Side-chain changes in a nanobody against a ribonuclease P protein

The target was the ribonuclease P protein component from Selenomonadaceae: MNKLRYTLPRARMIKRRGDFQLVYHKGRSVPGRRMILYVLRDPRVAGKVGFAAGKKLGCAAVRSRTKRLMREAYRLMQHDLRQDVGILLVGRAGLAACKMQDAADELRNLARRAKILAAGRTARAEEQL

The starting binder was a nanobody (VHH): EVQLVESGGGVVQPGGSLRLSCAASGFNFENKAMSWVRQAPGKGPEWVSSIDGDGGTTLYADSVKGRFTISRDNSKNTLYLQMNSLRPEDTALYYCARDLFADFLLDSKYSSQGTLVTVSS

The site centred on the target's strand residues Arg28 to Pro31, Ile36, Tyr38, Ala52 and Val90. Target helices contributed Phe20, Tyr24, His25, Lys55, Lys56 and Arg113, and loops added Arg33 and Arg92, giving a mix of hydrophobic surface and positive charge. Numbering is sequential along each chain and follows no antibody scheme.

Each candidate was made from the best design so far, called the working design, and compared with it. All structures and binding effects were predicted, not measured, and may be mistaken.

1. I51V shortened a binder isoleucine that only grazed target Pro31. The modelled interface was essentially unchanged, and the change was dropped. Valine grazed the same proline, suggesting that the missing carbon mattered little.

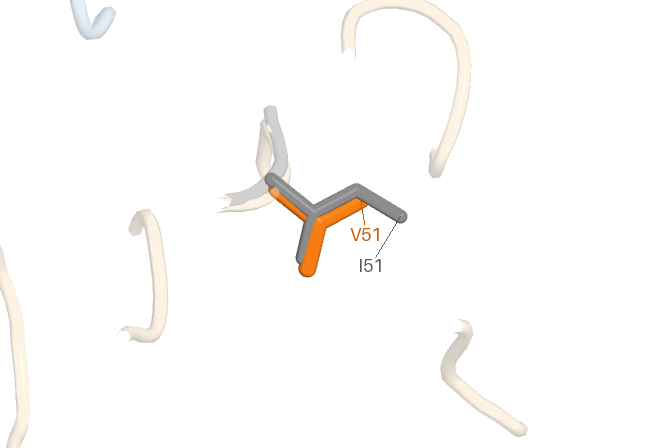
I51V is shown with the old side chain gray and the new one orange; target residues, blue in close-ups, are too distant to appear here. Each close-up shows one of several predicted models, with close polar atoms joined by dashes; a bond that most other predictions lack is treated as absent in the text.

2. L100G removed a side chain that rested against target Ile36 and Arg92. The modelled interface improved, and this became the working design. Glycine made no steady contact, but binder Phe101 now reached target Ile36. A smaller, more flexible residue may have let the loop settle better.

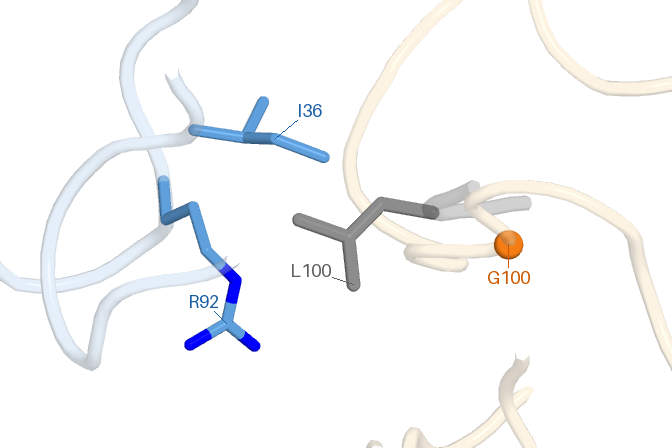
L100G is shown with target Ile36 and Arg92.

3. T57Q and D99L replaced a threonine hydrogen-bonded to target Arg113 and an aspartate that hydrogen-bonded to target Ser29 and lay against Tyr38. The modelled interface deteriorated sharply. Glutamine kept threonine's contacts. In a shifted pose, leucine met target Pro31, Ile36 and Tyr38 but lacked the Ser29 bond, a plausible cost, although neither change was tested alone.

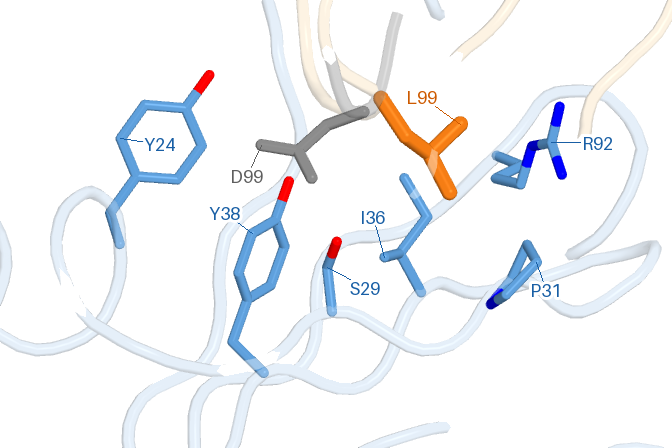
D99L is shown with target residues including Ser29, Pro31, Ile36 and Tyr38.

4. D99W alone replaced the same aspartate beside target Ser29 and Tyr38. A large deterioration of the modelled interface followed. Tryptophan took over target Ile36 and Arg92 from binder Phe101, and binder Arg98 lost its bond to the target's Tyr24 backbone. Position 99 appeared to suit a small polar group better than hydrophobic bulk.

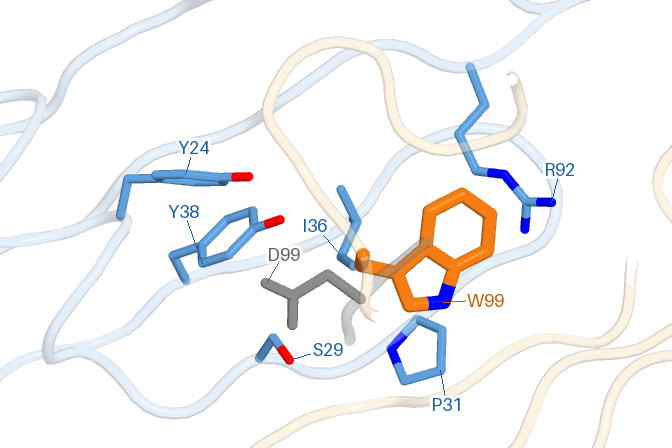
D99W is shown with target residues including Ser29, Ile36, Tyr38 and Arg92.

5. K32M and R98N removed two positive charges. The lysine had hydrogen-bonded to the target backbone at Tyr24, His25 and Gly27, and the arginine at Tyr24. The modelled interface deteriorated greatly. The pose shifted, with methionine only brushing the target and asparagine finding no steady partner. The lost backbone bonds were the likely cause, though each change's share was unclear.

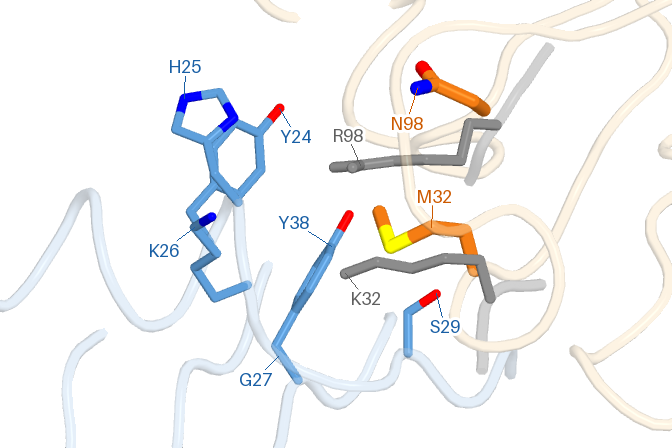
K32M and R98N are shown with target Tyr24 through Gly27, Ser29 and Tyr38.

6. A33Q and T57Q lengthened an alanine lying against target Ser29 and Pro31 and the threonine bonded to target Arg113. The modelled interface deteriorated markedly. Both glutamines kept those contacts, and binder Gln33 added target Ile36, but hydrogen bonds around target Tyr24 and His25 were rearranged. Crowding at position 33 was possible, as was a penalty from T57Q, also present in candidate 3.

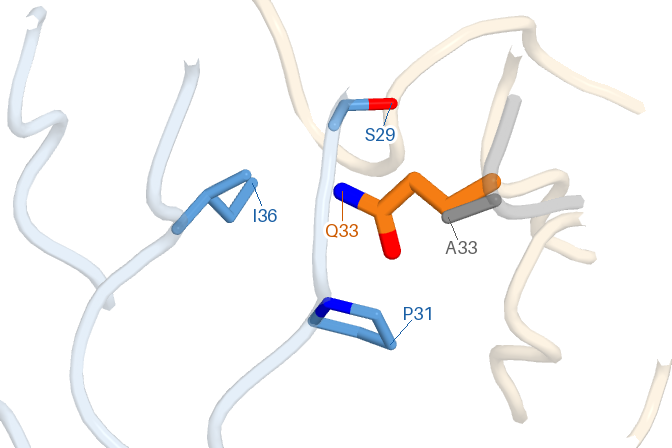
A33Q is shown with target Ser29, Pro31 and Ile36.

7. F101A, D103E, L105F and K109P came together. Binder Phe101 had touched target Ile36 and Arg92, and binder Asp103 had formed a salt bridge with that arginine. The leucine had grazed target Gly54, and the lysine had no steady partner. The modelled interface held level, so nothing was kept. Alanine lost phenylalanine's packing and glutamate bonded backbone to backbone with target Gly54, while binder Phe105 met target Phe20 and Gln21. Gains and losses may have cancelled.

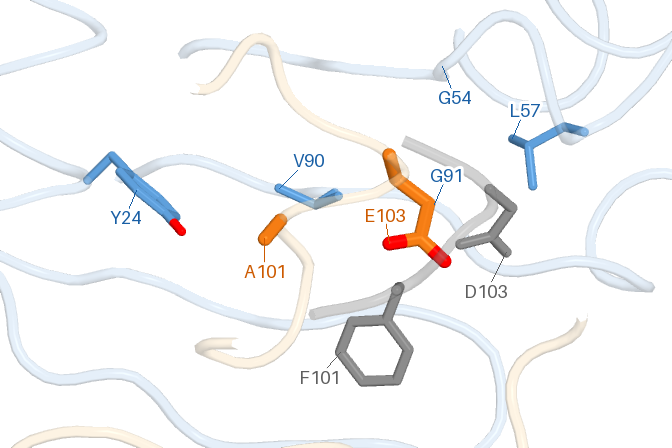
D103E and F101A are shown with target residues including Tyr24, Gly54 and Leu57, the old binder overlaid on the new pose.

8. K32I exchanged only the lysine bonded to the target backbone at Tyr24, His25 and Gly27. The modelled interface deteriorated severely. Isoleucine merely skimmed target Gly27 and Ser29. Lysine's long side chain ends in an ammonium group that can donate hydrogen bonds to several carbonyl oxygens, probably a role no hydrocarbon could fill.

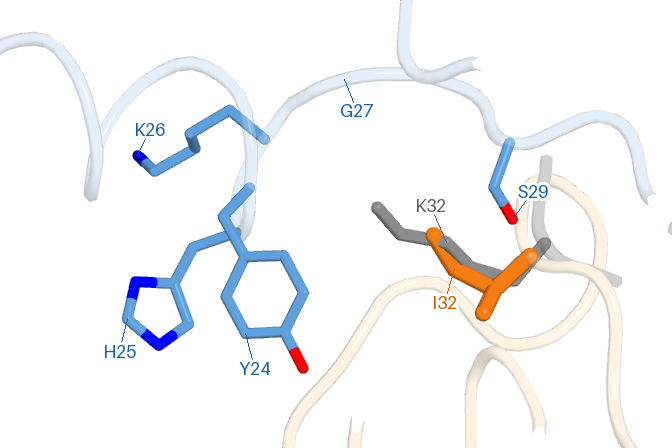
K32I is shown with target Tyr24 through Gly27 and Ser29.

9. N31F, F101G, D103E and L105F altered an asparagine touching target Arg28 and Ser29, along with the loop residues near target Ile36, Arg92 and Gly54. The modelled interface improved, and all four were carried forward. Binder Phe31 kept the backbone bond to target Ser29, the new Phe105 met target Lys56, and binder Ser50 gained a hydrogen bond to target Arg92. The glycine and glutamate had no steady partners. These contacts did not clearly explain the gain, and no single change could be credited.

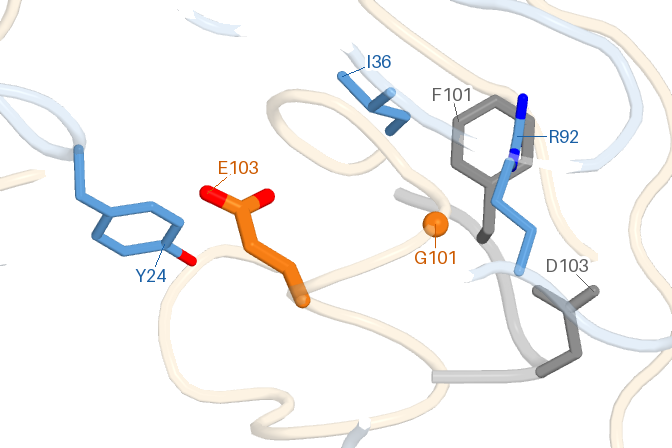
D103E and F101G are shown with target Tyr24, Ile36 and Arg92, the old binder overlaid on the new pose.

10. K32D reversed the charge of the lysine that held the target's Tyr24, His25 and Gly27 backbone. The modelled interface deteriorated steeply. Aspartate made only glancing contacts, the pose moved, and binder Asp99 lost its bond to target Ser29. A short carboxylate presumably could neither reach the carbonyls nor donate bonds to them.

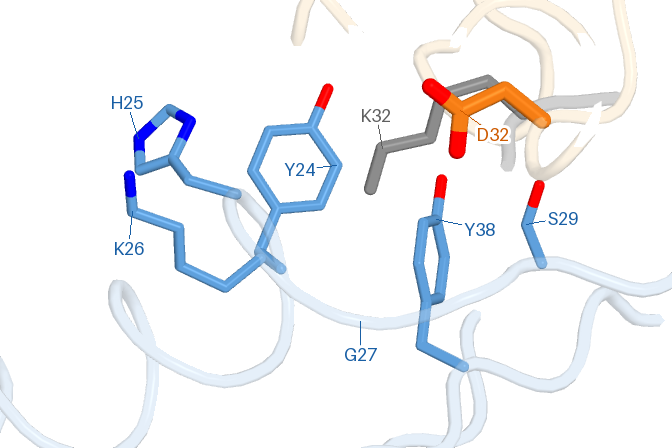
K32D is shown with target Tyr24 through Gly27, Ser29 and Tyr38.

11. T58S and A102L changed two residues without steady target contacts. The modelled interface improved, and the pair entered the working design. Serine still had no partner and leucine only brushed target Lys56. However, binder Glu103 now lay against target Ile36 and Val90, and binder Phe104 reached target Ala52, so the benefit may have come indirectly from reseating the loop.

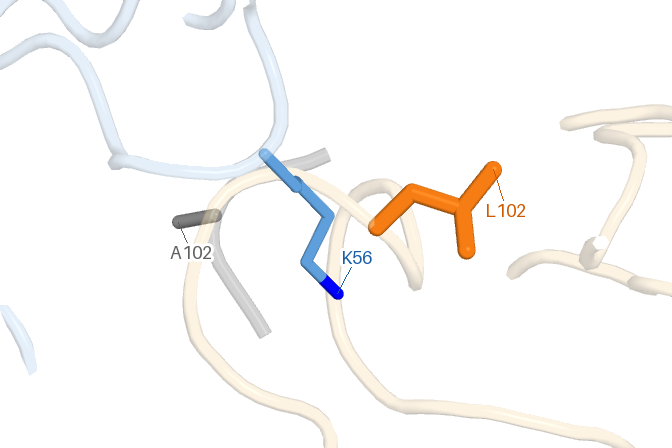
A102L is shown with target Lys56, the old binder overlaid on the new pose.

12. F31L, K32I, F104Y and L106G were combined. Binder Phe31 had touched target Arg28, the lysine had held the target backbone, and binder Phe104 had nestled among target Phe20, Tyr24, Ala52 and Val90; the old leucine had no steady contact. The modelled interface deteriorated heavily. The pose shifted, the lysine's bonds vanished, and tyrosine retained only target Val90. K32I had been costly alone and could have explained the result.

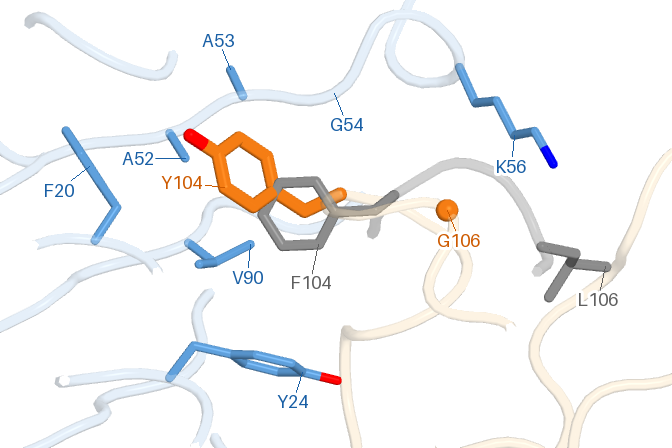
F104Y and L106G are shown with target residues including Phe20, Tyr24, Ala52 and Val90.

13. K32N and Y110L replaced the backbone-binding lysine and a tyrosine resting on target Tyr24. The modelled interface deteriorated. In a shifted pose, asparagine just grazed target Ser29 and leucine had no steady contact. Asparagine can donate hydrogen bonds but probably lacked lysine's reach and charge, although Y110L could also have mattered.

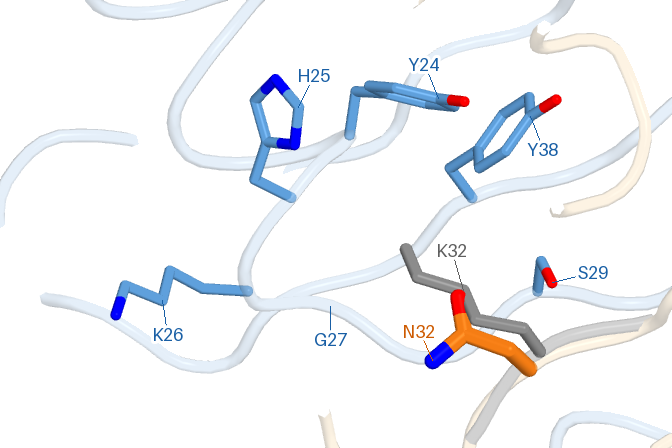
K32N is shown with target Tyr24 through Gly27, Ser29 and Tyr38.

14. F31N, E103D, F104N and L106D changed, respectively, the residue beside target Arg28, the salt-bridge partner of target Arg92, the ring among target Phe20, Tyr24, Ala52 and Val90, and a leucine without steady contacts. The modelled interface stayed about the same, and the working design stood. Binder Asn31 kept its position's contacts and Asp103 the salt bridge, while Asn104 lost the ring's packing. New contacts from binder Phe105 to target Phe20 and binder Asp52 to target Arg28 may have compensated.

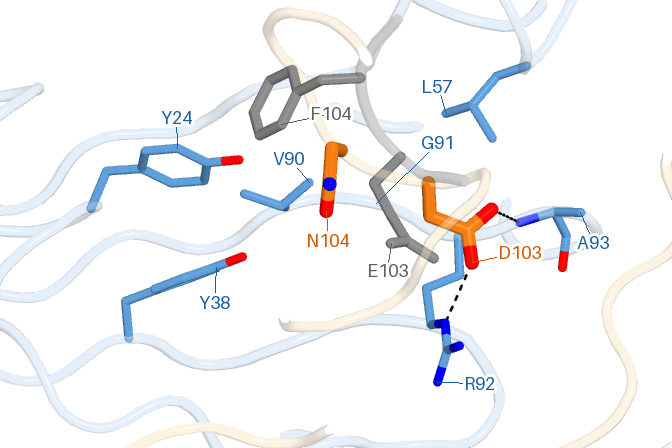
E103D and F104N are shown with target residues including Tyr24, Tyr38, Val90 and Arg92.

15. G100L restored the original leucine where glycine's backbone now hydrogen-bonded to target Arg92. The result was a large deterioration of the modelled interface. Leucine scarcely reached target Ile36 and Arg92, and binder Glu103 lost its packing against target Ile36 and Val90. As candidate 2 suggested, bulk here seemed to hinder neighbouring loop residues.

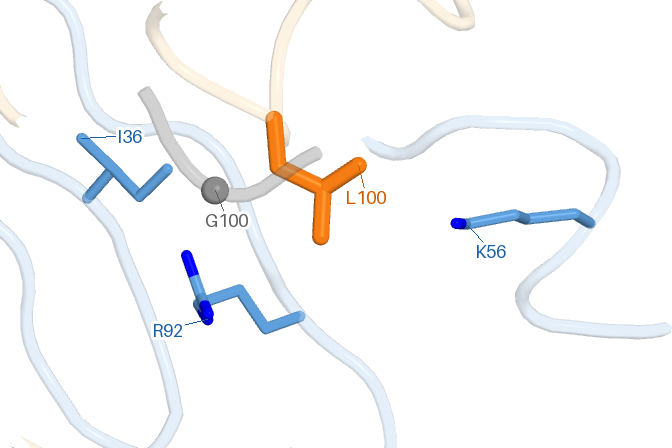
G100L is shown with target Ile36, Lys56 and Arg92.

16. D52F replaced the aspartate that formed a salt bridge with target Arg113. The modelled interface deteriorated sharply. Phenylalanine lay against target Val30, Pro31 and Arg113, but binder Ala33 lost its backbone pairing with target Ser29. Added packing apparently could not repay the lost charge pair and disturbed backbone.

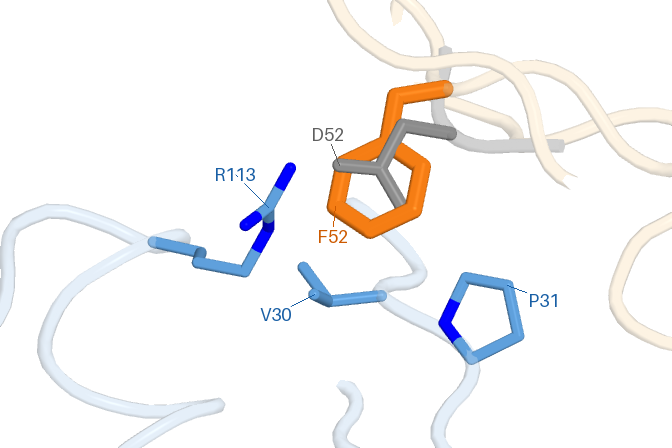
D52F is shown with target Val30, Pro31 and Arg113.

The best design was candidate 11, carrying N31F, T58S, L100G, F101G, A102L, D103E and L105F. Its modelled interface was greatly improved over the start and was predicted with confidence.

Its sequence was: EVQLVESGGGVVQPGGSLRLSCAASGFNFEFKAMSWVRQAPGKGPEWVSSIDGDGGTSLYADSVKGRFTISRDNSKNTLYLQMNSLRPEDTALYYCARDGGLEFFLDSKYSSQGTLVTVSS

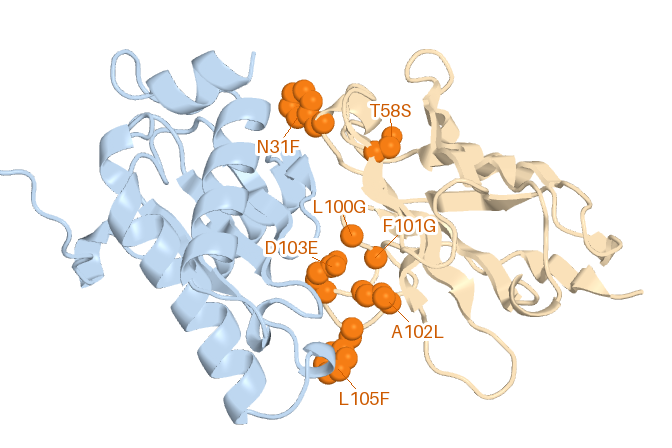
The final complex is shown with the target pale blue, the binder pale orange and side chains that differ from the start as orange spheres.

The predictions favored a binder that kept its polar anchors: Lys32 donating hydrogen bonds to the target backbone at Tyr24, His25 and Gly27, binder Asp99 bonding to target Ser29 and Tyr38, and binder Asp52 pairing with target Arg113. Binder positions 31 and 33 paired through their backbones with target Ser29. The first accepted asparagine or phenylalanine, while alanine seemed the safer choice at the second.

In the binder's long loop, the predictions favored glycine at 100 and accommodated either acidic residue at 103, facing target Arg92. Binder Phe104 covered the target's hydrophobic patch around Phe20 and Val90, though it was dispensable in one combination. They disfavored replacing binder Lys32, putting hydrophobic bulk at 52 or 99, and restoring leucine at 100. Against this target, extra packing was no substitute for those polar anchors in the models.